# Mutants of a minibinder against a Bacteroidales cupin

The starting design is a 90-residue helical minibinder that lays its third and fourth helices across strands and adjoining loops of a cupin type-2 domain-containing protein from Bacteroidales. All structures and binding outcomes described here come from computation, not from measurement.

Target sequence: MTQPTHPIGQEINAFGQVINNKELMLVHLRLKSGEQVPPHDHKGQEVFFTVVAGTVEVTLDETETYRLSTGTVLHFPGEARVGVKAVEESEFFVYLINRQ

Starting design: NEEEEDKKRVEEAKKLLKEIEKASGEEQEKILERVLKIAEKIGLFEAMLDLLSFFYLVADKLRARGDKFGDELEDAGYDALVDFMKRQSQ

Predicted complex (target, then binder):
């Protein structure tokens, strides 16, 4: 039985860029209905987009559009330009995994 | 270069946000105005996200001690992000 002097795990509830290290970046955002993140890329990373509340439309390379709600993860290479539109007030995590 | 300039801007803005944590009332508003002037100059998305997370961090600390300025600070951080996104779409 292990009894560490400080906790092994860390709960993360904060918003913004909540992790940024050599392995990954974790972004936690909330957007009000109709707000948009304009197309941008994350070269060198693999992107995992997951919704925890609400509904967003994620557009890749300004051509492919995915409507995401809770329970689905959208994966794409960071070289794709990603845009996000909140269909309603929405909350999501974006995991950006650095390629080695 | 822009990356180095934005890093300096974020560091300066973070220092001001820490001062908001220690301040009260009208002083918090004045410091916030200074933070927002810096945020208007940020050009890189990663730098804006870094700054935004510090807005939320300080806002959470203020709310935890019962300071309602935390709500205003969170709103200001969100508005700064929205303004940044609008600048990027032009």
């Amino acid at each position: 039985m292990t009894q560490p002097t400080h906790p092994i795990g860390q709960e993360i509830n904060a918003f913004g860029q909540v992790i940024n290290n050599k392995e990954l970046m974790l972004v936690h955002l909330r957007l009000k209905s109709g707000e948009q993140v304009p197309p941008h890329d994350h070269k060198g990373q693999e992107v995992f987009f997951t919704v925890v509340a609400g509904t967003v439309e994620v557009t890749l390379d300004e051509t492919e559009t995915y409507r995401l709600s809770t329970g689905t993860v959208l994966h794409f290479p960071g070289e794709a330009r990603v845009g996000v539109k909140a269909v309603e007030e929405s909350e999501f995590f974006v995991y950006l995994i650095n390629r080695q | 270069n822009e990356e180095e300039e934005d890093k300096k801007r974020v560091e300066e803005a973070k220092k001001l946000l820490k001062e908001i944590e220690k301040a009260s009332g009208e002083e918090q508003e004045k410091i916030l105005e200074r933070v927002l002037k810096i945020a208007e100059k940020i050009g890189l998305f990663e730098a804006m996200l870094d700054l935004l997370s510090f807005f939320y961090l300080v806002a959470d600390k203020l709310r935890a001690r019962g300071d309602k300025f935390g709500d205003e600070l969170e709103d200001a951080g969100y508005d700064a992000l929205v303004d940044f996104m609008k600048r990027q779409s032009q």

On binder helix 3, F45 rests against target V37 and H40, E46 against target M25, and L49 against target V27 and L29, while S53 and Y56 cover the target loop from F15 to Q17. On helix 4, E74 forms a salt bridge with target R30, and binder residues Y78, V82 and M85 follow the target chain from L31 to P38.

Each mutant is built on and compared with the baseline, the best design up to that point. All mutations are in the binder.

1. L49V shortens a helix 3 leucine that touches target V27 and L29. The mutation is computed to be favorable and enters the baseline. The binder shifts: V49 meets target Q17 and M25, with a backbone-to-backbone hydrogen bond to Q17, and binder F45 leaves target H40 for M25, H42 and L96. Binder Y78 loses target K32. The gain may owe more to this reseating than to valine itself.

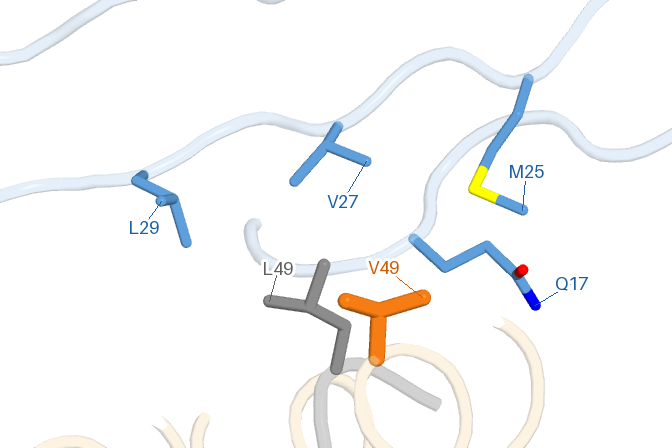
L49V with target Q17, M25, V27 and L29, showing the old side chain in gray, the new one in orange and target residues in blue. Dashes in these pictures mark polar contacts in a single prediction; the discussion ignores those that don't recur across predictions.

2. E46R reverses the charge of a helix 3 glutamate that hydrogen-bonds to target N20 and leans on M25. This is computed to be unfavorable, and the baseline keeps E46. Arginine still reaches target M25 but makes no bond to N20, which probably accounts for the cost.

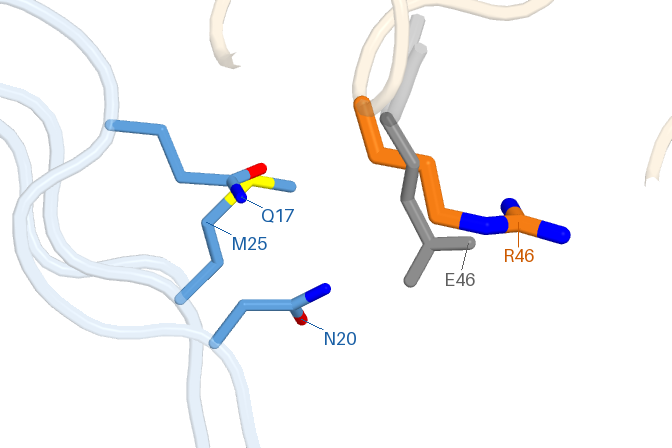
E46R beside target Q17, N20 and M25.

3. E74S puts a small, neutral residue in place of the helix 4 glutamate paired with target R30. The mutant is computed to be strongly unfavorable and is set aside. It has no reliable modelled placement on the target. Serine lacks the charge and reach for a salt bridge, suggesting that this pairing helps anchor the helix.

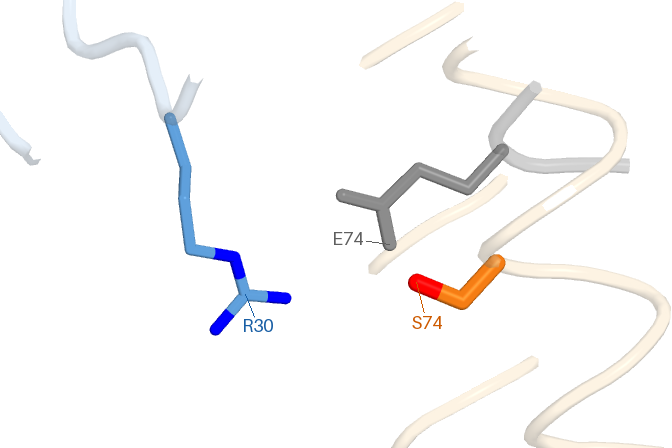
E74S with target R30.

4. R63L removes a helix 3 charge lying near the similarly charged target R30, and L81M replaces a helix 4 leucine touching target L29. Together they are computed to be strongly unfavorable, so neither is kept. The complex can no longer be modelled with confidence. Flexible methionine might fit less snugly, or the arginine might matter despite its neighbor; the effects cannot be separated.

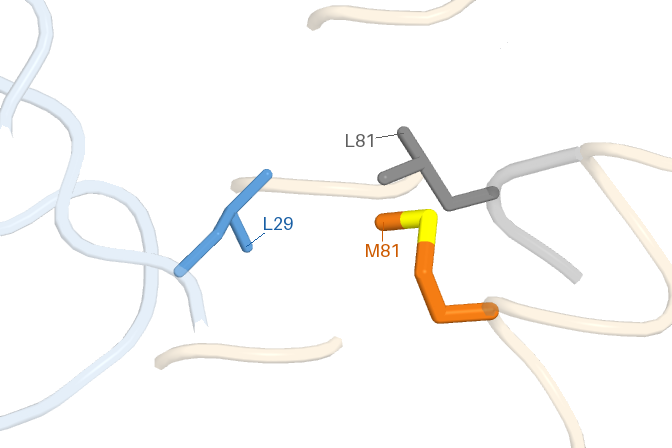
L81M next to target L29.

5. R63K changes the basic residue near target R30, while M85G removes a helix 4 side chain resting on target V37, P38 and H40. The baseline stands, as the pair is computed to be highly unfavorable. No dependable binding arrangement emerges. Glycine gives up nonpolar contact and tends to loosen helices, a plausible cause, although lysine may also contribute.

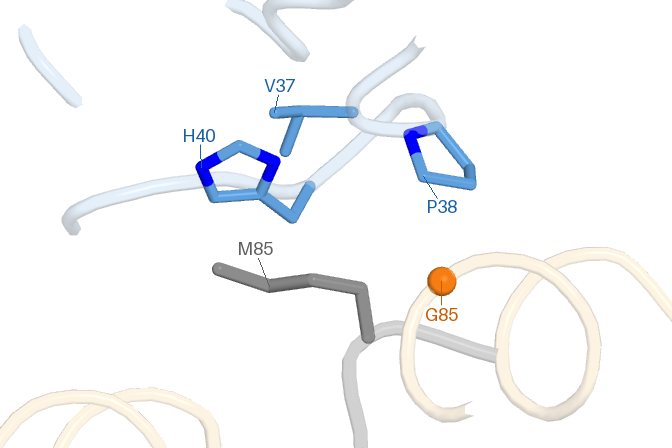
M85G among target V37, P38 and H40.

6. D75Q neutralizes a helix 4 aspartate that forms a salt bridge with target K32 but also lies near the acidic target E35. It is computed to be strongly unfavorable and is dropped. The binder's position becomes uncertain. Glutamine may surrender the salt bridge while being too long to make a useful contact in its place.

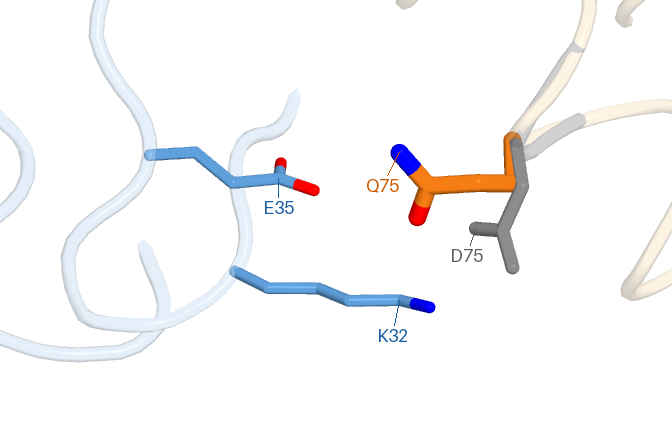
D75Q, overlaid on the baseline pose, with target K32 and E35.

7. D60Q substitutes an amide for the helix 3 aspartate that pairs with target R30. The result is computed to be very unfavorable, and D60 stays. The mutant finds no well-defined seat on the target. Taken with E74S, this suggests that target R30 needs an acidic partner from each helix.

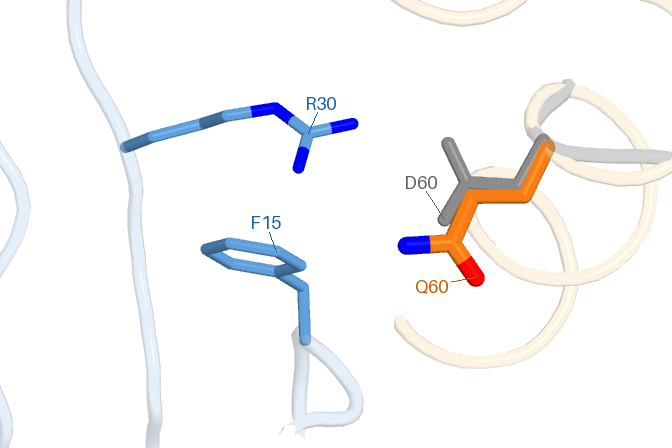
D60Q, overlaid on the baseline pose, with target F15 and R30.

8. V49K and Y56I both alter helix 3, where the valine contacts target Q17 and M25 and the tyrosine spans target F15, G16, L29 and R30. This double mutant is computed to be strongly unfavorable and goes no further. Its placement is too uncertain to assign contacts. Either a charge in a largely nonpolar site or the loss of a broad ring could be responsible.

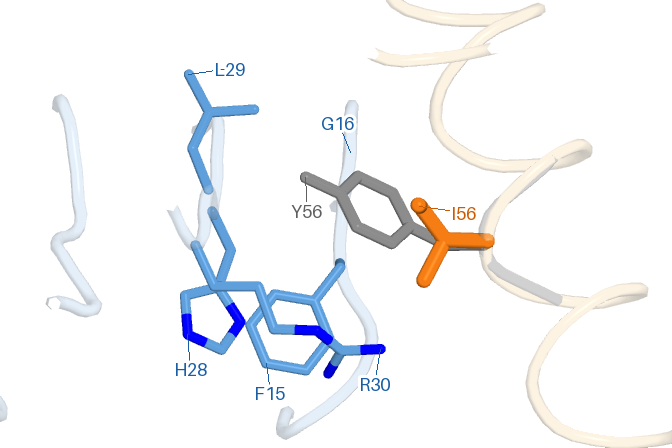
Y56I, overlaid on the baseline pose, with target F15, G16, H28, L29 and R30.

9. M85P places proline in helix 4 where methionine touches target V37, P38 and H40. Computed to be highly unfavorable, it leaves the baseline unchanged. No trustworthy complex is predicted. Proline cannot donate a helical backbone hydrogen bond, so it probably distorts the helix end as well as shortening the side chain's reach.

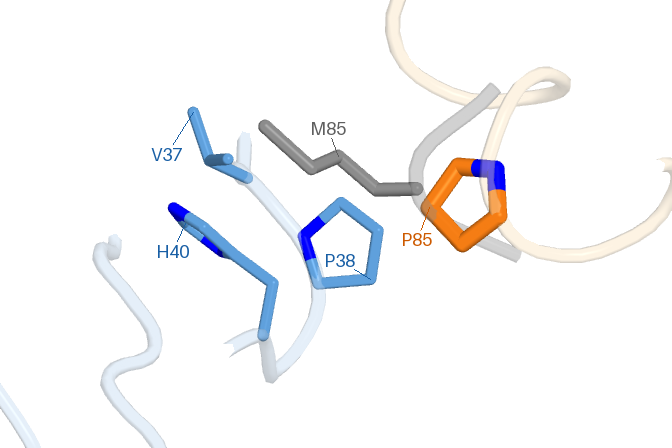
M85P with target V37, P38 and H40.

10. Y78I replaces a helix 4 tyrosine that lies against target L31 and E35 and hydrogen-bonds to the backbone of target Q36. The change is computed to be favorable and is carried forward. I78 touches only target L31. Elsewhere, binder E46 gains a backbone hydrogen bond to target Q17, binder D79 comes near the like-charged target E35, and binder Y56 loses contact with target R30. A compact nonpolar residue may suit the target's leucine better, though these mixed changes do not clearly explain the gain.

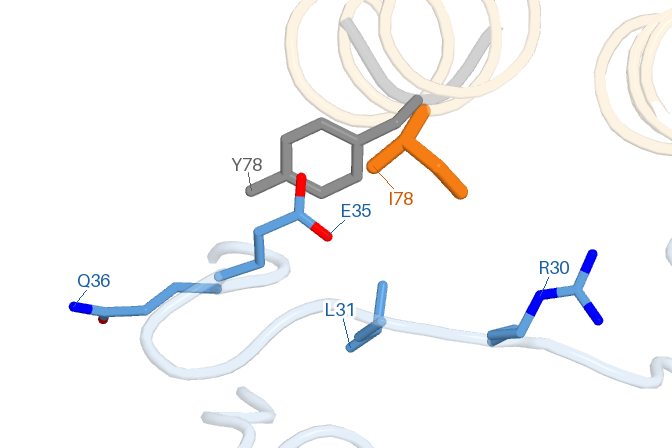
Y78I beside target R30, L31, E35 and Q36.

11. M85L exchanges the methionine over target V37, P38 and H40 for a branched residue of similar size. Leucine is computed to be favorable here and joins the baseline. It retains target P38 and H40, and binder S53 gains a hydrogen bond to the backbone of target F15. Leucine suits helices and is less flexible than methionine, so it may cover this patch at a smaller cost in lost motion.

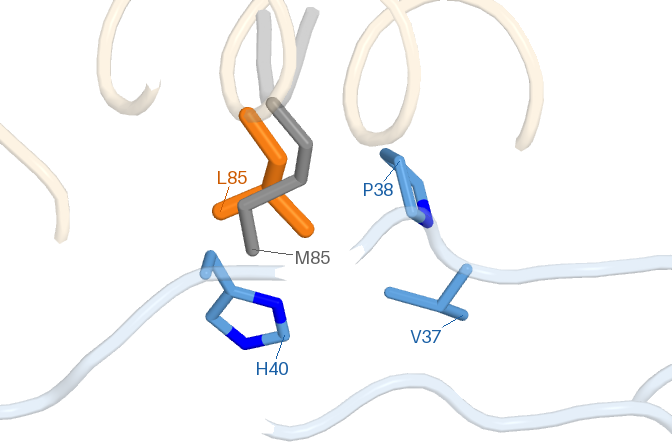
M85L with target V37, P38 and H40.

12. K8R swaps basic residues at a helix 1 position that has no lasting contact with the target. The effect is computed to be neutral, and the baseline keeps K8. Arginine makes no lasting contact either, which likely explains the result. The bond from binder S53 to target F15 disappears without evident cost.

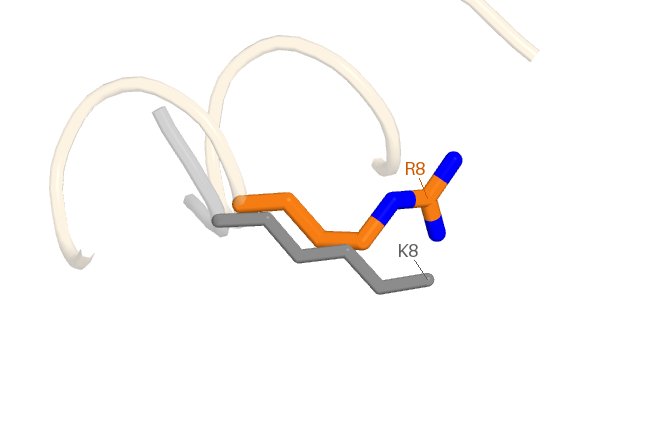
K8R, with no target residue near enough to draw.

13. V82S makes a helix 4 residue touching target P38 smaller and polar. It is computed to make little difference and is not adopted. Serine maintains the same contact, so valine's bulk appears unnecessary here.

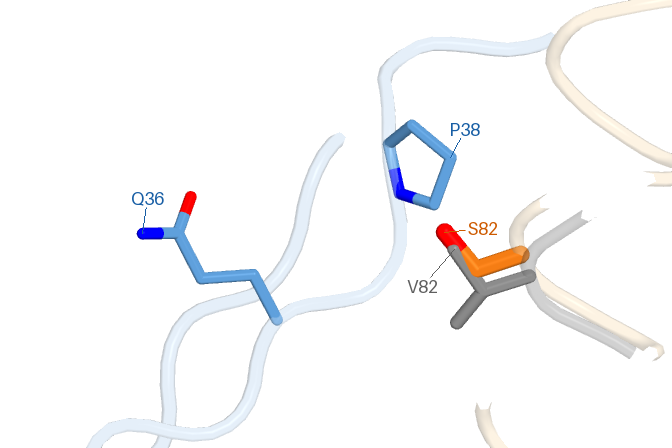
V82S near target Q36 and P38.

14. E46N shortens and neutralizes the glutamate against target M25, and L85S shrinks the leucine on target P38 and H40. In combination they are computed to be strongly unfavorable, and both are discarded. N46 has a backbone hydrogen bond to target Q17 but no longer touches M25; S85 still meets target P38 and H40. Serine probably buries too little nonpolar surface, though the loss cannot be assigned to either mutation alone.

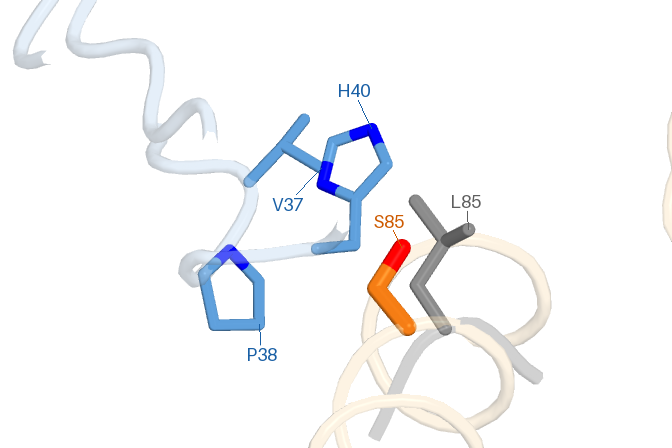
L85S with target V37, P38 and H40.

15. R63E reverses the charge of the helix 3 arginine near target R30. The reversal is computed to be very unfavorable, so R63 remains. The binder no longer settles into a clear position. The contacts do not explain this, since an acid would be expected to complement the target's arginine.

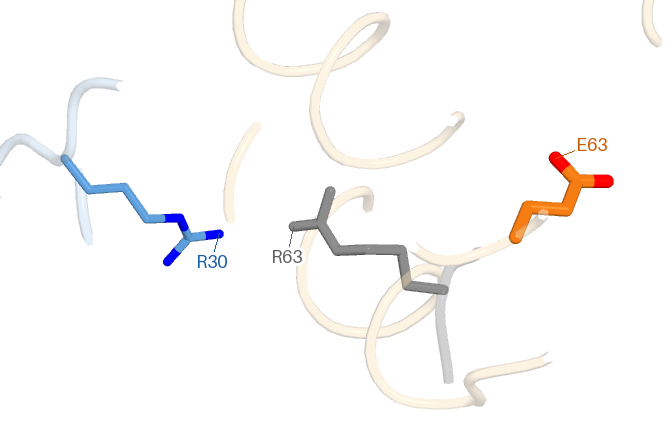
R63E, overlaid on the baseline pose, with target R30.

16. D75S and V82A trim helix 4 at the aspartate that pairs with target K32 near E35, and at the valine on target P38. The pair is computed to be favorable, giving a new baseline. S75 hydrogen-bonds to target E35 and A82 keeps target P38, while binder R63 moves near the like-charged target K32. Turning repulsion between acids into a hydrogen bond plausibly outweighs the lost salt bridge, but alanine's preference for helices could also help.

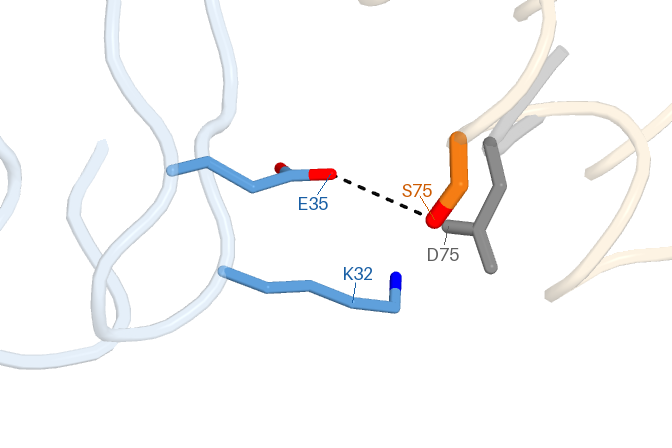
D75S with target K32 and E35.

17. Y56K replaces the tyrosine that now covers target F15, G16, L29 and R30 and hydrogen-bonds to the backbone of R30. Lysine is computed to be strongly unfavorable and is not retained. No reliable docked structure results. As with isoleucine here, the flat ring and its hydroxyl are probably missed, and lysine also brings positive charge toward target R30.

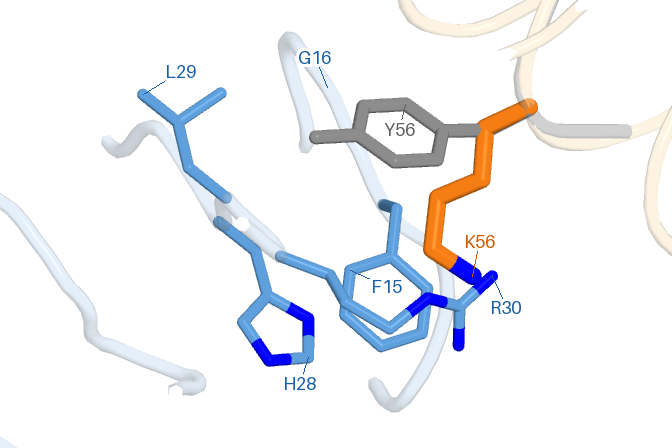
Y56K, overlaid on the baseline pose, with target F15, G16, H28, L29 and R30.

18. R9L alters a helix 1 residue with no persistent target contact, and V49L restores leucine where valine touches target G16, Q17 and V27. The mutant is computed to be about neutral, and the baseline is unchanged. L9 stays off the interface, while L49 meets target Q17 and M25, as valine did in mutant 1. The reseated binder seems to accept either residue, unless R9L masks a difference.

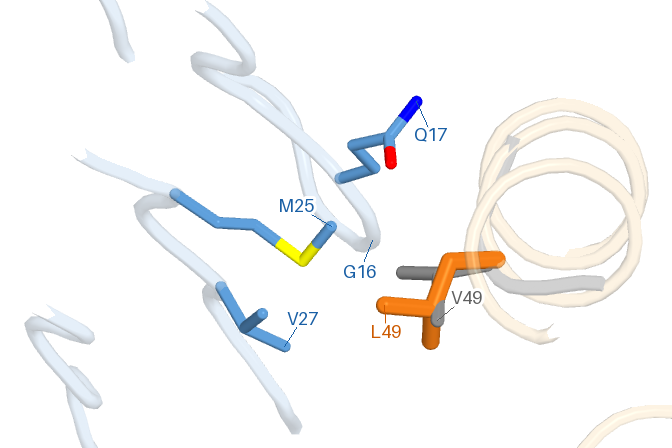
V49L with target G16, Q17, M25 and V27.

The best design overall is mutant 16, which carries L49V, D75S, Y78I, V82A and M85L. It is computed to be far more favorable than the starting design, and its interface is predicted with confidence.

Final design: NEEEEDKKRVEEAKKLLKEIEKASGEEQEKILERVLKIAEKIGLFEAMVDLLSFFYLVADKLRARGDKFGDELESAGIDALADFLKRQSQ

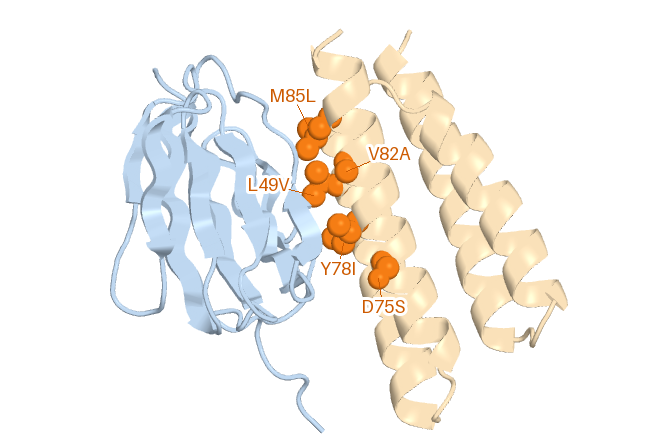
The final complex, with the target in pale blue, the binder in pale orange and side chains that differ from the start as orange spheres.

The predictions favor a binder that surrounds target R30, with acids at binder positions 60 and 74 and a tyrosine at 56 that also covers target F15, G16 and L29. Nonpolar contacts extend this core: valine, or perhaps leucine, at 49 by target Q17, isoleucine at 78 on target L31, and leucine at 85 on target P38 and H40. Binder F45 and S53 also contact the target, but no mutant tests them. Glutamate is preferred at 46, facing target N20. Serine at 75, facing target E35, is favored together with alanine at 82, where a small residue suffices.

The predictions disfavor neutralizing binder D60 or E74, placing positive charge at 46 or 56, glutamine at 75 and proline at 85. Glycine or serine at 85, lysine at 49 and methionine at 81 are also suspect, although each appears only in a double mutant. Arginine is best kept at 63 despite the like charges nearby, since every mutant that replaces it is computed to be strongly unfavorable.